# Reading the interface between a minibinder and an AsnC-type protein

Our target is an HTH asnC-type domain-containing protein from Alphaproteobacteria: MDEVDKKIVKILKNNSKTTLQNISEKINLSIAPTARRINQLEENNIIKNYSINIDETSLGYKFPAFIFISLEKQQSKNFDKFEKKILNFPEVVECWLMTGAKDYLIRIAVKDVEEFEEFLTKKLTVIDGVSSVETSIPLRRVKSEYSRVE

Our starting minibinder has 73 residues: MRERQEFDFSGRMDEEEAIKFLAWLISEAEFWLELLKEKGVNPELAKMLEDYLKKAGRRLKRMERRYRRRRRR

In silico complex, binder last:
Amino acid sequence: MDEVDKKIVKILKNNSKTTLQNISEKINLSIAPTARRINQLEENNIIKNYSINIDETSLGYKFPAFIFISLEKQQSKNFDKFEKKILNFPEVVECWLMTGAKDYLIRIAVKDVEEFEEFLTKKLTVIDGVSSVETSIPLRRVKSEYSRVE
Amino acid sequence: MRERQEFDFSGRMDEEEAIKFLAWLISEAEFWLELLKEKGVNPELAKMLEDYLKKAGRRLKRMERRYRRRRRR
């Protein structure tokens, strides 16, 4: 990926609704080579998709939480089962397999504390192999960047 | 002020485990509320925690009473 492609990605990150003409002007190329570079970035999965960022609180999901989860040791079958279950929970918006003392970190978005309790007791802790949970709520979201581009 | 604590499962979600789990969650919610008040942020979340704690506290007390009665048979 050359310096021109890096400029394209930065422009699109800041405003993905911008026009091909605006991009081409900023990178000093005509429209055709600009379009080809963008198509190549998409084809190579450097640009994975186009989406929007939504305010979860405005949708009614007013209780955010992070949950650290440990599974019973040395059971790779438990990791696969856990991950399959997590993929099907709309409450879970991020899930990371982690190094360190805990196995997973998830971020959930739910409506209130009652729904949070129900998620823990009825969905999360009933997954085979879950041995412990530790919860933390974010007090304030200080920075919200989804992709690093520089 | 205390630190955040984990909950370790015994492998059975019987009535005793459910009581312990609710008590743990109440304790964590009390800690979160204390932090929000201390830092002076997010009053809407603090209100949600206060409302939950009132209801959950009463529910825990009832669960404990029912469990103790069953053990006195």

A short binder strand pairs, backbone to backbone, with target Ser131 and Val133. Two binder helices cover a hydrophobic surface that includes target Phe63, Phe116, Leu120, Ile137 and Leu139, bordered by the charged Lys62, Glu114 and Glu117.

Every structure and binding change here is computed, not measured. Each design is built from and compared with the best so far, the incumbent.

## 1. Arg58→Lys

Arg58, in the binder's second helix, has no lasting target contact. Does lysine make a better binder?

No, predicted binding is about the same. Lysine makes no steady contact either, which probably explains why.

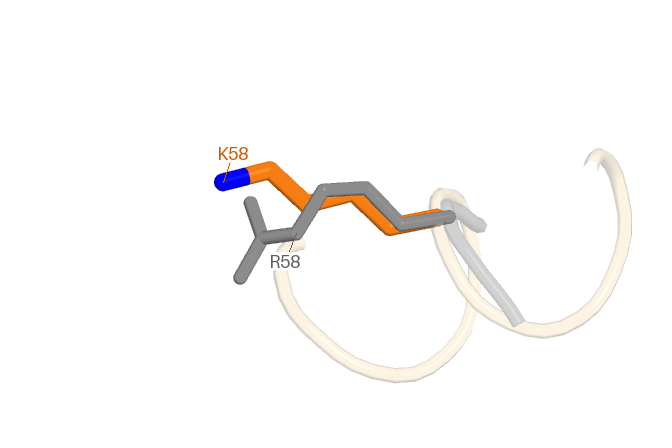
Arg58→Lys, old side chain gray and new orange, with no target residue (blue elsewhere) near enough to draw. These views use one predicted model apiece and draw its polar contacts as dashes; the discussion ignores those that don't recur across predictions.

## 2. Arg4→Tyr

In a binder loop, Arg4 lies against target Glu134 and Ser136, salt-bridging the former and hydrogen-bonding the latter. Does the tyrosine variant gain or lose affinity?

Neither; modelled affinity is essentially unchanged, and the incumbent stays. Tyrosine keeps only the Ser136 packing, suggesting that those polar bonds are dispensable.

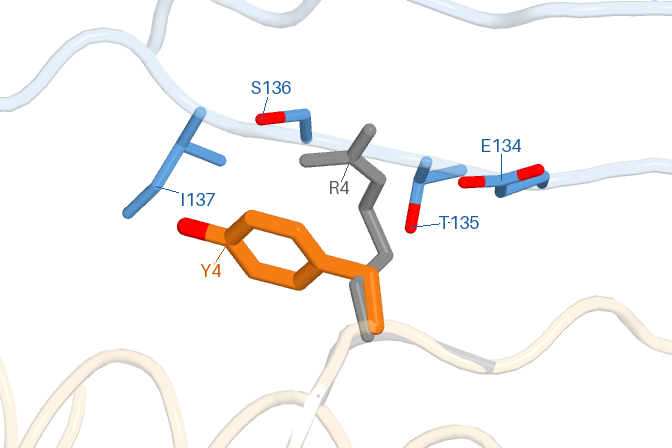
Arg4→Tyr beside target Glu134 and Ser136.

## 3. Trp24→His, Trp32→Met, Arg59→Tyr

In the binder's first helix, Trp24 touches target Val133, while Trp32 covers target Phe63, Phe116, Thr135 and Ile137. In the second, Arg59 salt-bridges target Glu117. Does binding survive these mutations intact?

No, it is predicted to weaken sharply, and the binder cannot be placed reliably. Lost aromatic surface and lost charge pairing may both contribute.

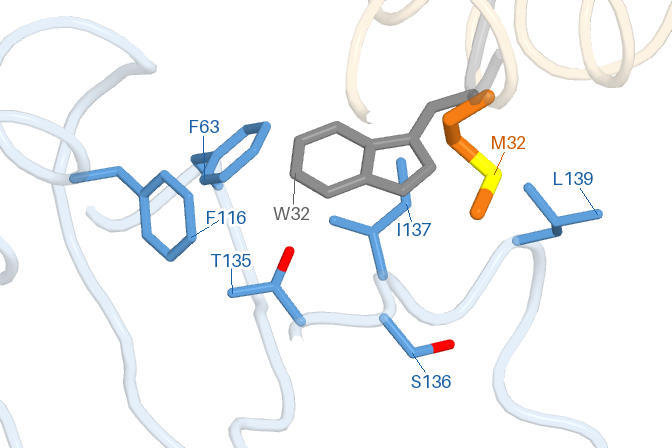
Trp32→Met, overlaid on the incumbent's pose, near target Phe63, Phe116 and Ile137.

## 4. Arg59→Asn

Now only binder Arg59, the partner of target Glu117, changes. Does asparagine make a better binder?

No, a worse one in the prediction. Asparagine has no steady target contact, presumably because a short, neutral side chain cannot replace the salt bridge.

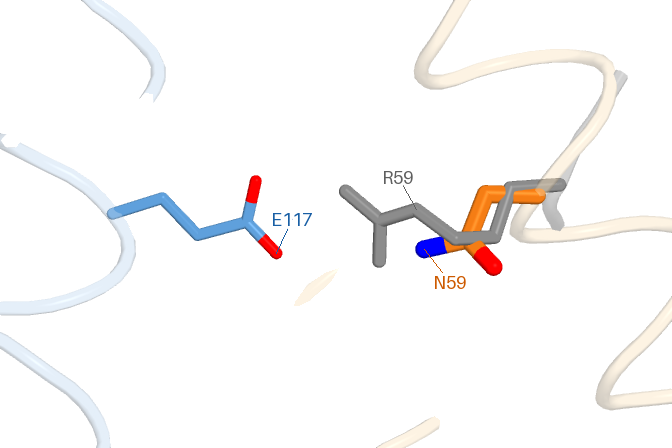
Arg59→Asn opposite target Glu117.

## 5. Phe21→Tyr, Leu25→Lys, Leu35→Tyr

Along the binder's first helix, Phe21 meets target Leu120 and Thr121, Leu25 meets target Phe116 and Glu117, and Leu35 grazes target Leu139. Tell me, does this variant gain or lose affinity?

It loses much of its predicted affinity, with no dependable bound arrangement. Polar groups on a hydrophobic face could be costly, though we cannot single out one mutation.

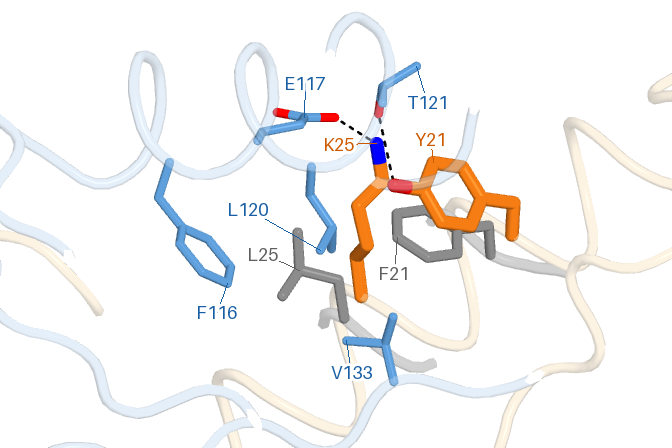
Phe21→Tyr and Leu25→Lys near target Phe116, Glu117, Leu120 and Thr121.

## 6. Trp32→Ile

Binder Trp32 spans target Phe63, Phe116, Thr135 and Ile137. Does binding survive isoleucine intact?

No, computed binding weakens, and the binder's placement becomes uncertain. Isoleucine is hydrophobic too, so the breadth of the tryptophan ring probably matters.

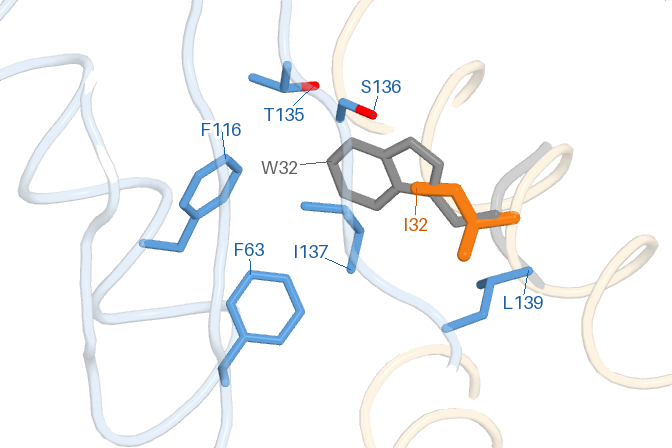
Trp32→Ile among target Phe63, Phe116, Thr135 and Ile137.

## 7. Asp8→Glu, Tyr52→Lys

Asp8, on the binder's strand, brushes target Ser131 and Ser132. Tyr52, in its second helix, rests on target Val113, Glu114 and Glu117, hydrogen-bonding the last. Do these mutations make a better binder?

No, a far worse one by prediction, with no trustworthy complex to inspect. Lysine might complement the glutamates yet miss the ring's packing, but its effect is not isolated.

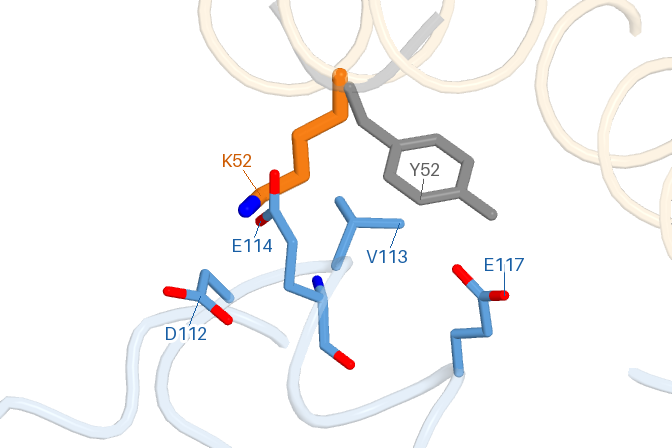
Tyr52→Lys, overlaid on the incumbent's pose, near target Val113, Glu114 and Glu117.

## 8. Leu49→Tyr

Leu49, in the binder's second helix, only just reaches target Phe63, Val113 and Ile137. Does the tyrosine variant gain or lose affinity?

Predicted affinity falls steeply, and no clear binding mode emerges. Light contact need not mean spare room: the larger, more polar ring may crowd the interface or the binder's own core.

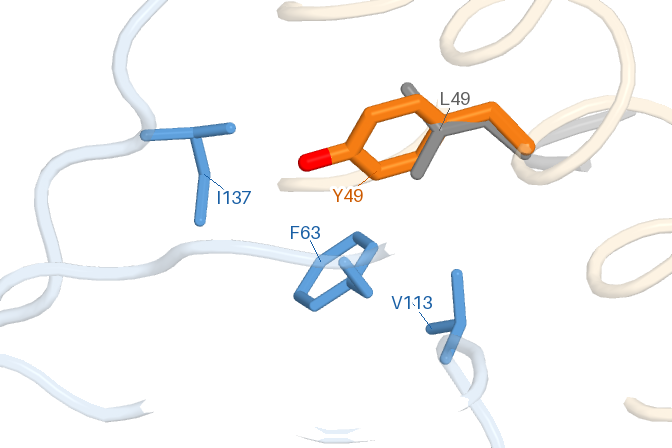
Leu49→Tyr facing target Phe63, Val113 and Ile137.

## 9. Glu44→Asp

Glu44, early in the binder's second helix, salt-bridges target Lys62. Does binding survive a shorter acid?

Yes, essentially intact in the model, though the incumbent stays. The bridge disappears, as does binder Leu45's contact with target Ile137, so neither seems essential.

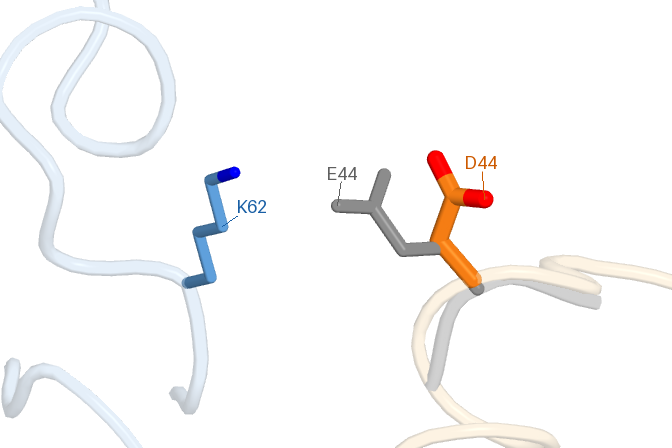
Glu44→Asp beside target Lys62.

## 10. Phe21→Pro, Glu28→Val, Arg59→Trp

Binder Phe21 sits against target Leu120 and Thr121, Glu28 in the same helix skims target Thr135, and Arg59 pairs with target Glu117. Does this combination make a better binder?

No, predicted binding is much worse, and the docking is unresolved. Proline may distort the helix and tryptophan cannot form a salt bridge, but their shares are unknown.

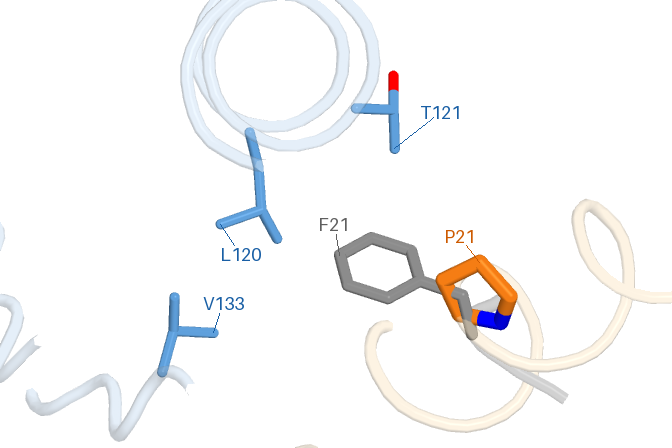
Phe21→Pro near target Leu120, Thr121 and Val133.

## 11. Met48→Ile, Arg59→Ala

In the binder's second helix, Met48 lies across target Lys62, Phe63 and Asp112, and Arg59 bridges to target Glu117. Is affinity gained or lost?

Lost, heavily, says the prediction, which offers no reliable contacts. Removing arginine probably hurts, as in design 4, and branched isoleucine may fit less well than flexible methionine.

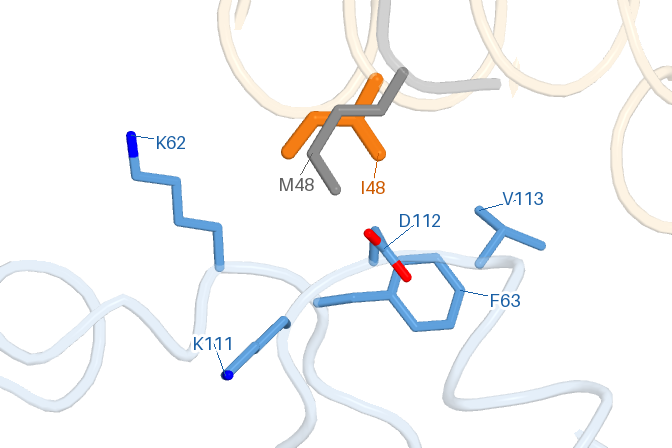
Met48→Ile near target Lys62, Phe63 and Asp112.

## 12. Arg4→Asn

Return to binder Arg4, with its salt bridge to target Glu134 and hydrogen bond to target Ser136. Does binding survive asparagine intact?

Yes, and it is predicted to improve, making this the incumbent. Asparagine gives up those bonds but, unlike tyrosine, stays against both residues. A compact polar side chain may suit this loop, though the contacts alone don't explain the gain.

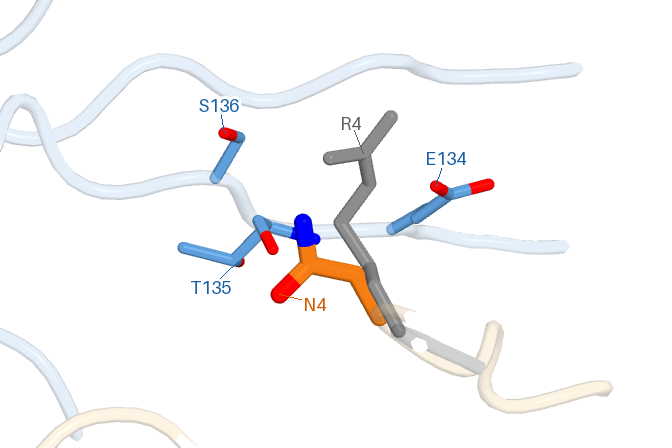
Arg4→Asn beside target Glu134 and Ser136.

## 13. Asp8→Ile, Phe9→Leu, Glu17→Met

On the binder's strand, Asp8 grazes target Ser131 and Ser132, while Phe9 contacts target Thr125 and Val130 through Val133. Glu17, in the first helix, has no steady target partner. Do these mutations make a better binder?

Yes, the model says they do, and all three carry forward. Leu9 keeps target Thr125, Val130 and the backbone bond to Ser131; Ile8 still touches lightly, and Met17 makes no lasting contact. Binder Glu6 leaves target Lys102 and Glu134 to hydrogen-bond Ser132. That sacrifices a salt bridge but may relieve repulsion between the glutamates. No single mutation can take the credit.

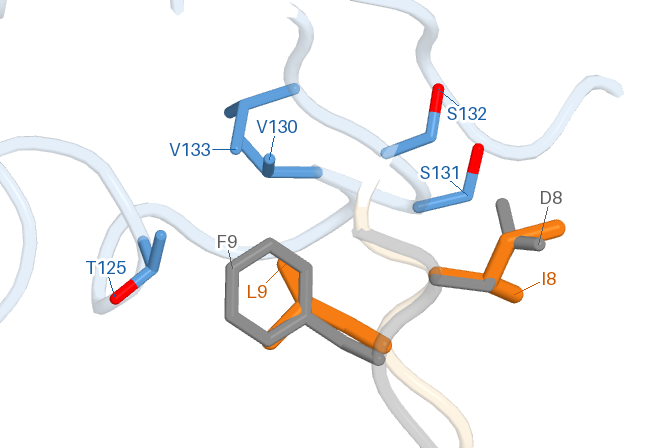
Phe9→Leu and Asp8→Ile along target Thr125 and Val130 through Val133.

## 14. Leu45→Ile, Tyr52→Trp

In the binder's second helix, Leu45 touches target Phe63, and Tyr52 covers target Val113, Glu114 and Glu117. Tell me, does this variant gain or lose affinity?

It gains predicted affinity and becomes the incumbent. Both replacements keep those contacts, including the hydrogen bond to Glu117. Elsewhere in the binder, Phe21 adds target Thr125, Leu25 adds target Leu120, and Trp24 shifts from target Leu120 to Val133. The mutations together may seat the helices more snugly.

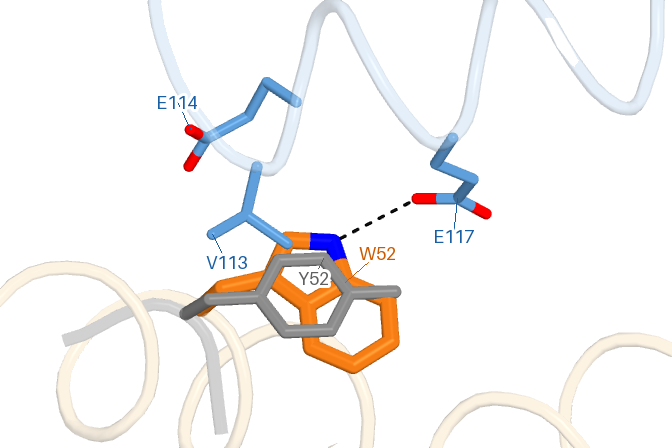
Tyr52→Trp against target Val113, Glu114 and Glu117.

## 15. Phe21→Ala

Binder Phe21 now reaches target Leu120, Thr121 and Thr125. Does binding survive alanine intact?

No, modelled binding weakens. Alanine loses those contacts, and although binder Trp24 picks up target Leu120, that apparently cannot replace the ring.

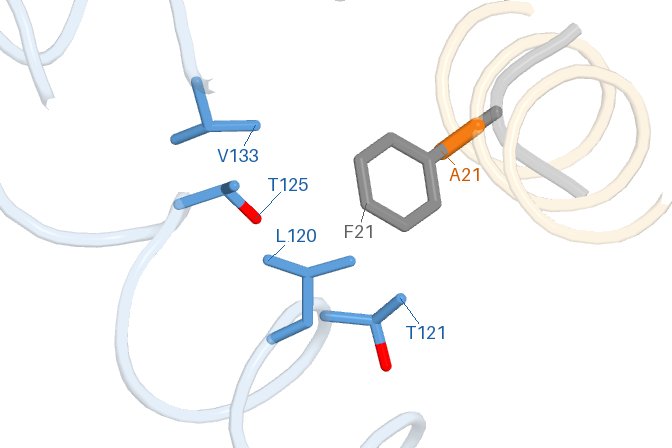
Phe21→Ala near target Leu120, Thr121 and Thr125.

## 16. Leu36→Val, Glu44→Arg, Leu49→Ala

Leu36, in the binder's first helix, touches target Leu139. Binder Glu44 pairs with target Lys62, and Leu49 now rests against target Phe63 and Val113. Does this set make a better binder?

No, a far worse one in the calculation, with its position left in doubt. Smaller side chains may leave gaps and arginine may repel Lys62; we cannot separate these effects.

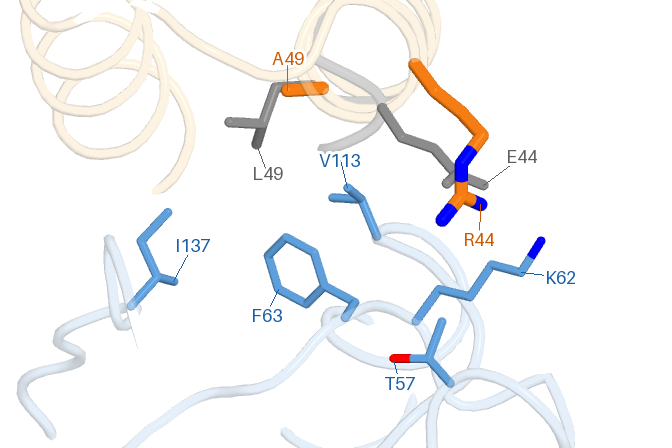
Glu44→Arg and Leu49→Ala, overlaid on the incumbent's pose, near target Lys62, Phe63 and Val113.

## 17. Trp24→Val

Binder Trp24 leans on target Val133. Does the valine variant gain or lose affinity?

It loses predicted affinity. Valine makes no steady target contact, probably lacking the reach. Among other shifts, binder Val41 leaves target Leu139, and binder Glu6 returns near the like-charged target Glu134.

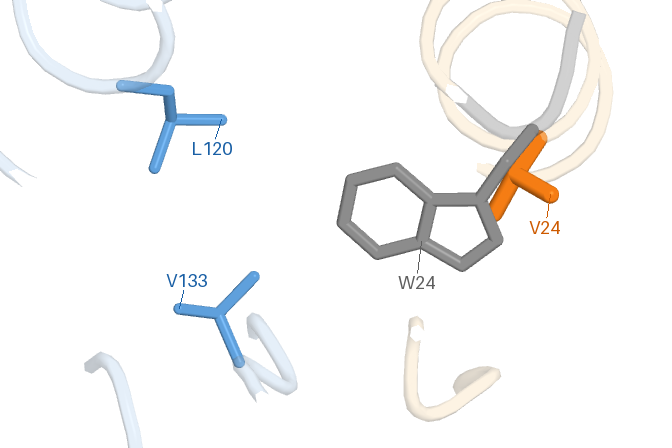
Trp24→Val near target Leu120 and Val133.

## What this target asks of a binder

Design 14 is the best overall, predicted to bind far better than the start. It carries Arg4→Asn, Asp8→Ile, Phe9→Leu, Glu17→Met, Leu45→Ile and Tyr52→Trp.

Its sequence is: MRENQEFILSGRMDEEMAIKFLAWLISEAEFWLELLKEKGVNPEIAKMLEDWLKKAGRRLKRMERRYRRRRRR

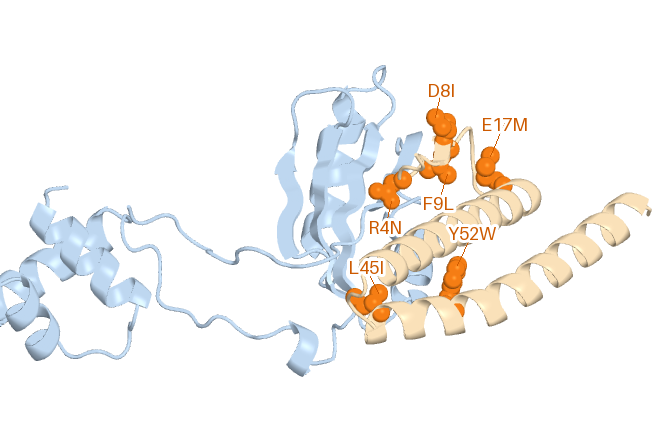
The final complex, target pale blue and binder pale orange, with mutated side chains as orange spheres.

The predictions favor large aromatics on the binder's first helix: Phe21 against target Leu120, Trp24 against target Val133, and Trp32 against target Phe116 and Ile137. On the second helix they favor leucine over tyrosine at 49, and positive Arg59 opposite target Glu117. A hydrogen-bonding aromatic also seems to suit binder position 52, though that evidence comes from paired mutations.

The favored design keeps its backbone pairing with target Ser131 and Val133, with compact, polar Asn4 and hydrophobic Leu9 nearby. Binder positions 44 and 58 tolerate the charge-preserving swaps tried. The predictions argue against shrinking the first helix's aromatic anchors, crowding position 49 or removing the charge at 59, and, less directly, against putting lysine or proline into the hydrophobic face.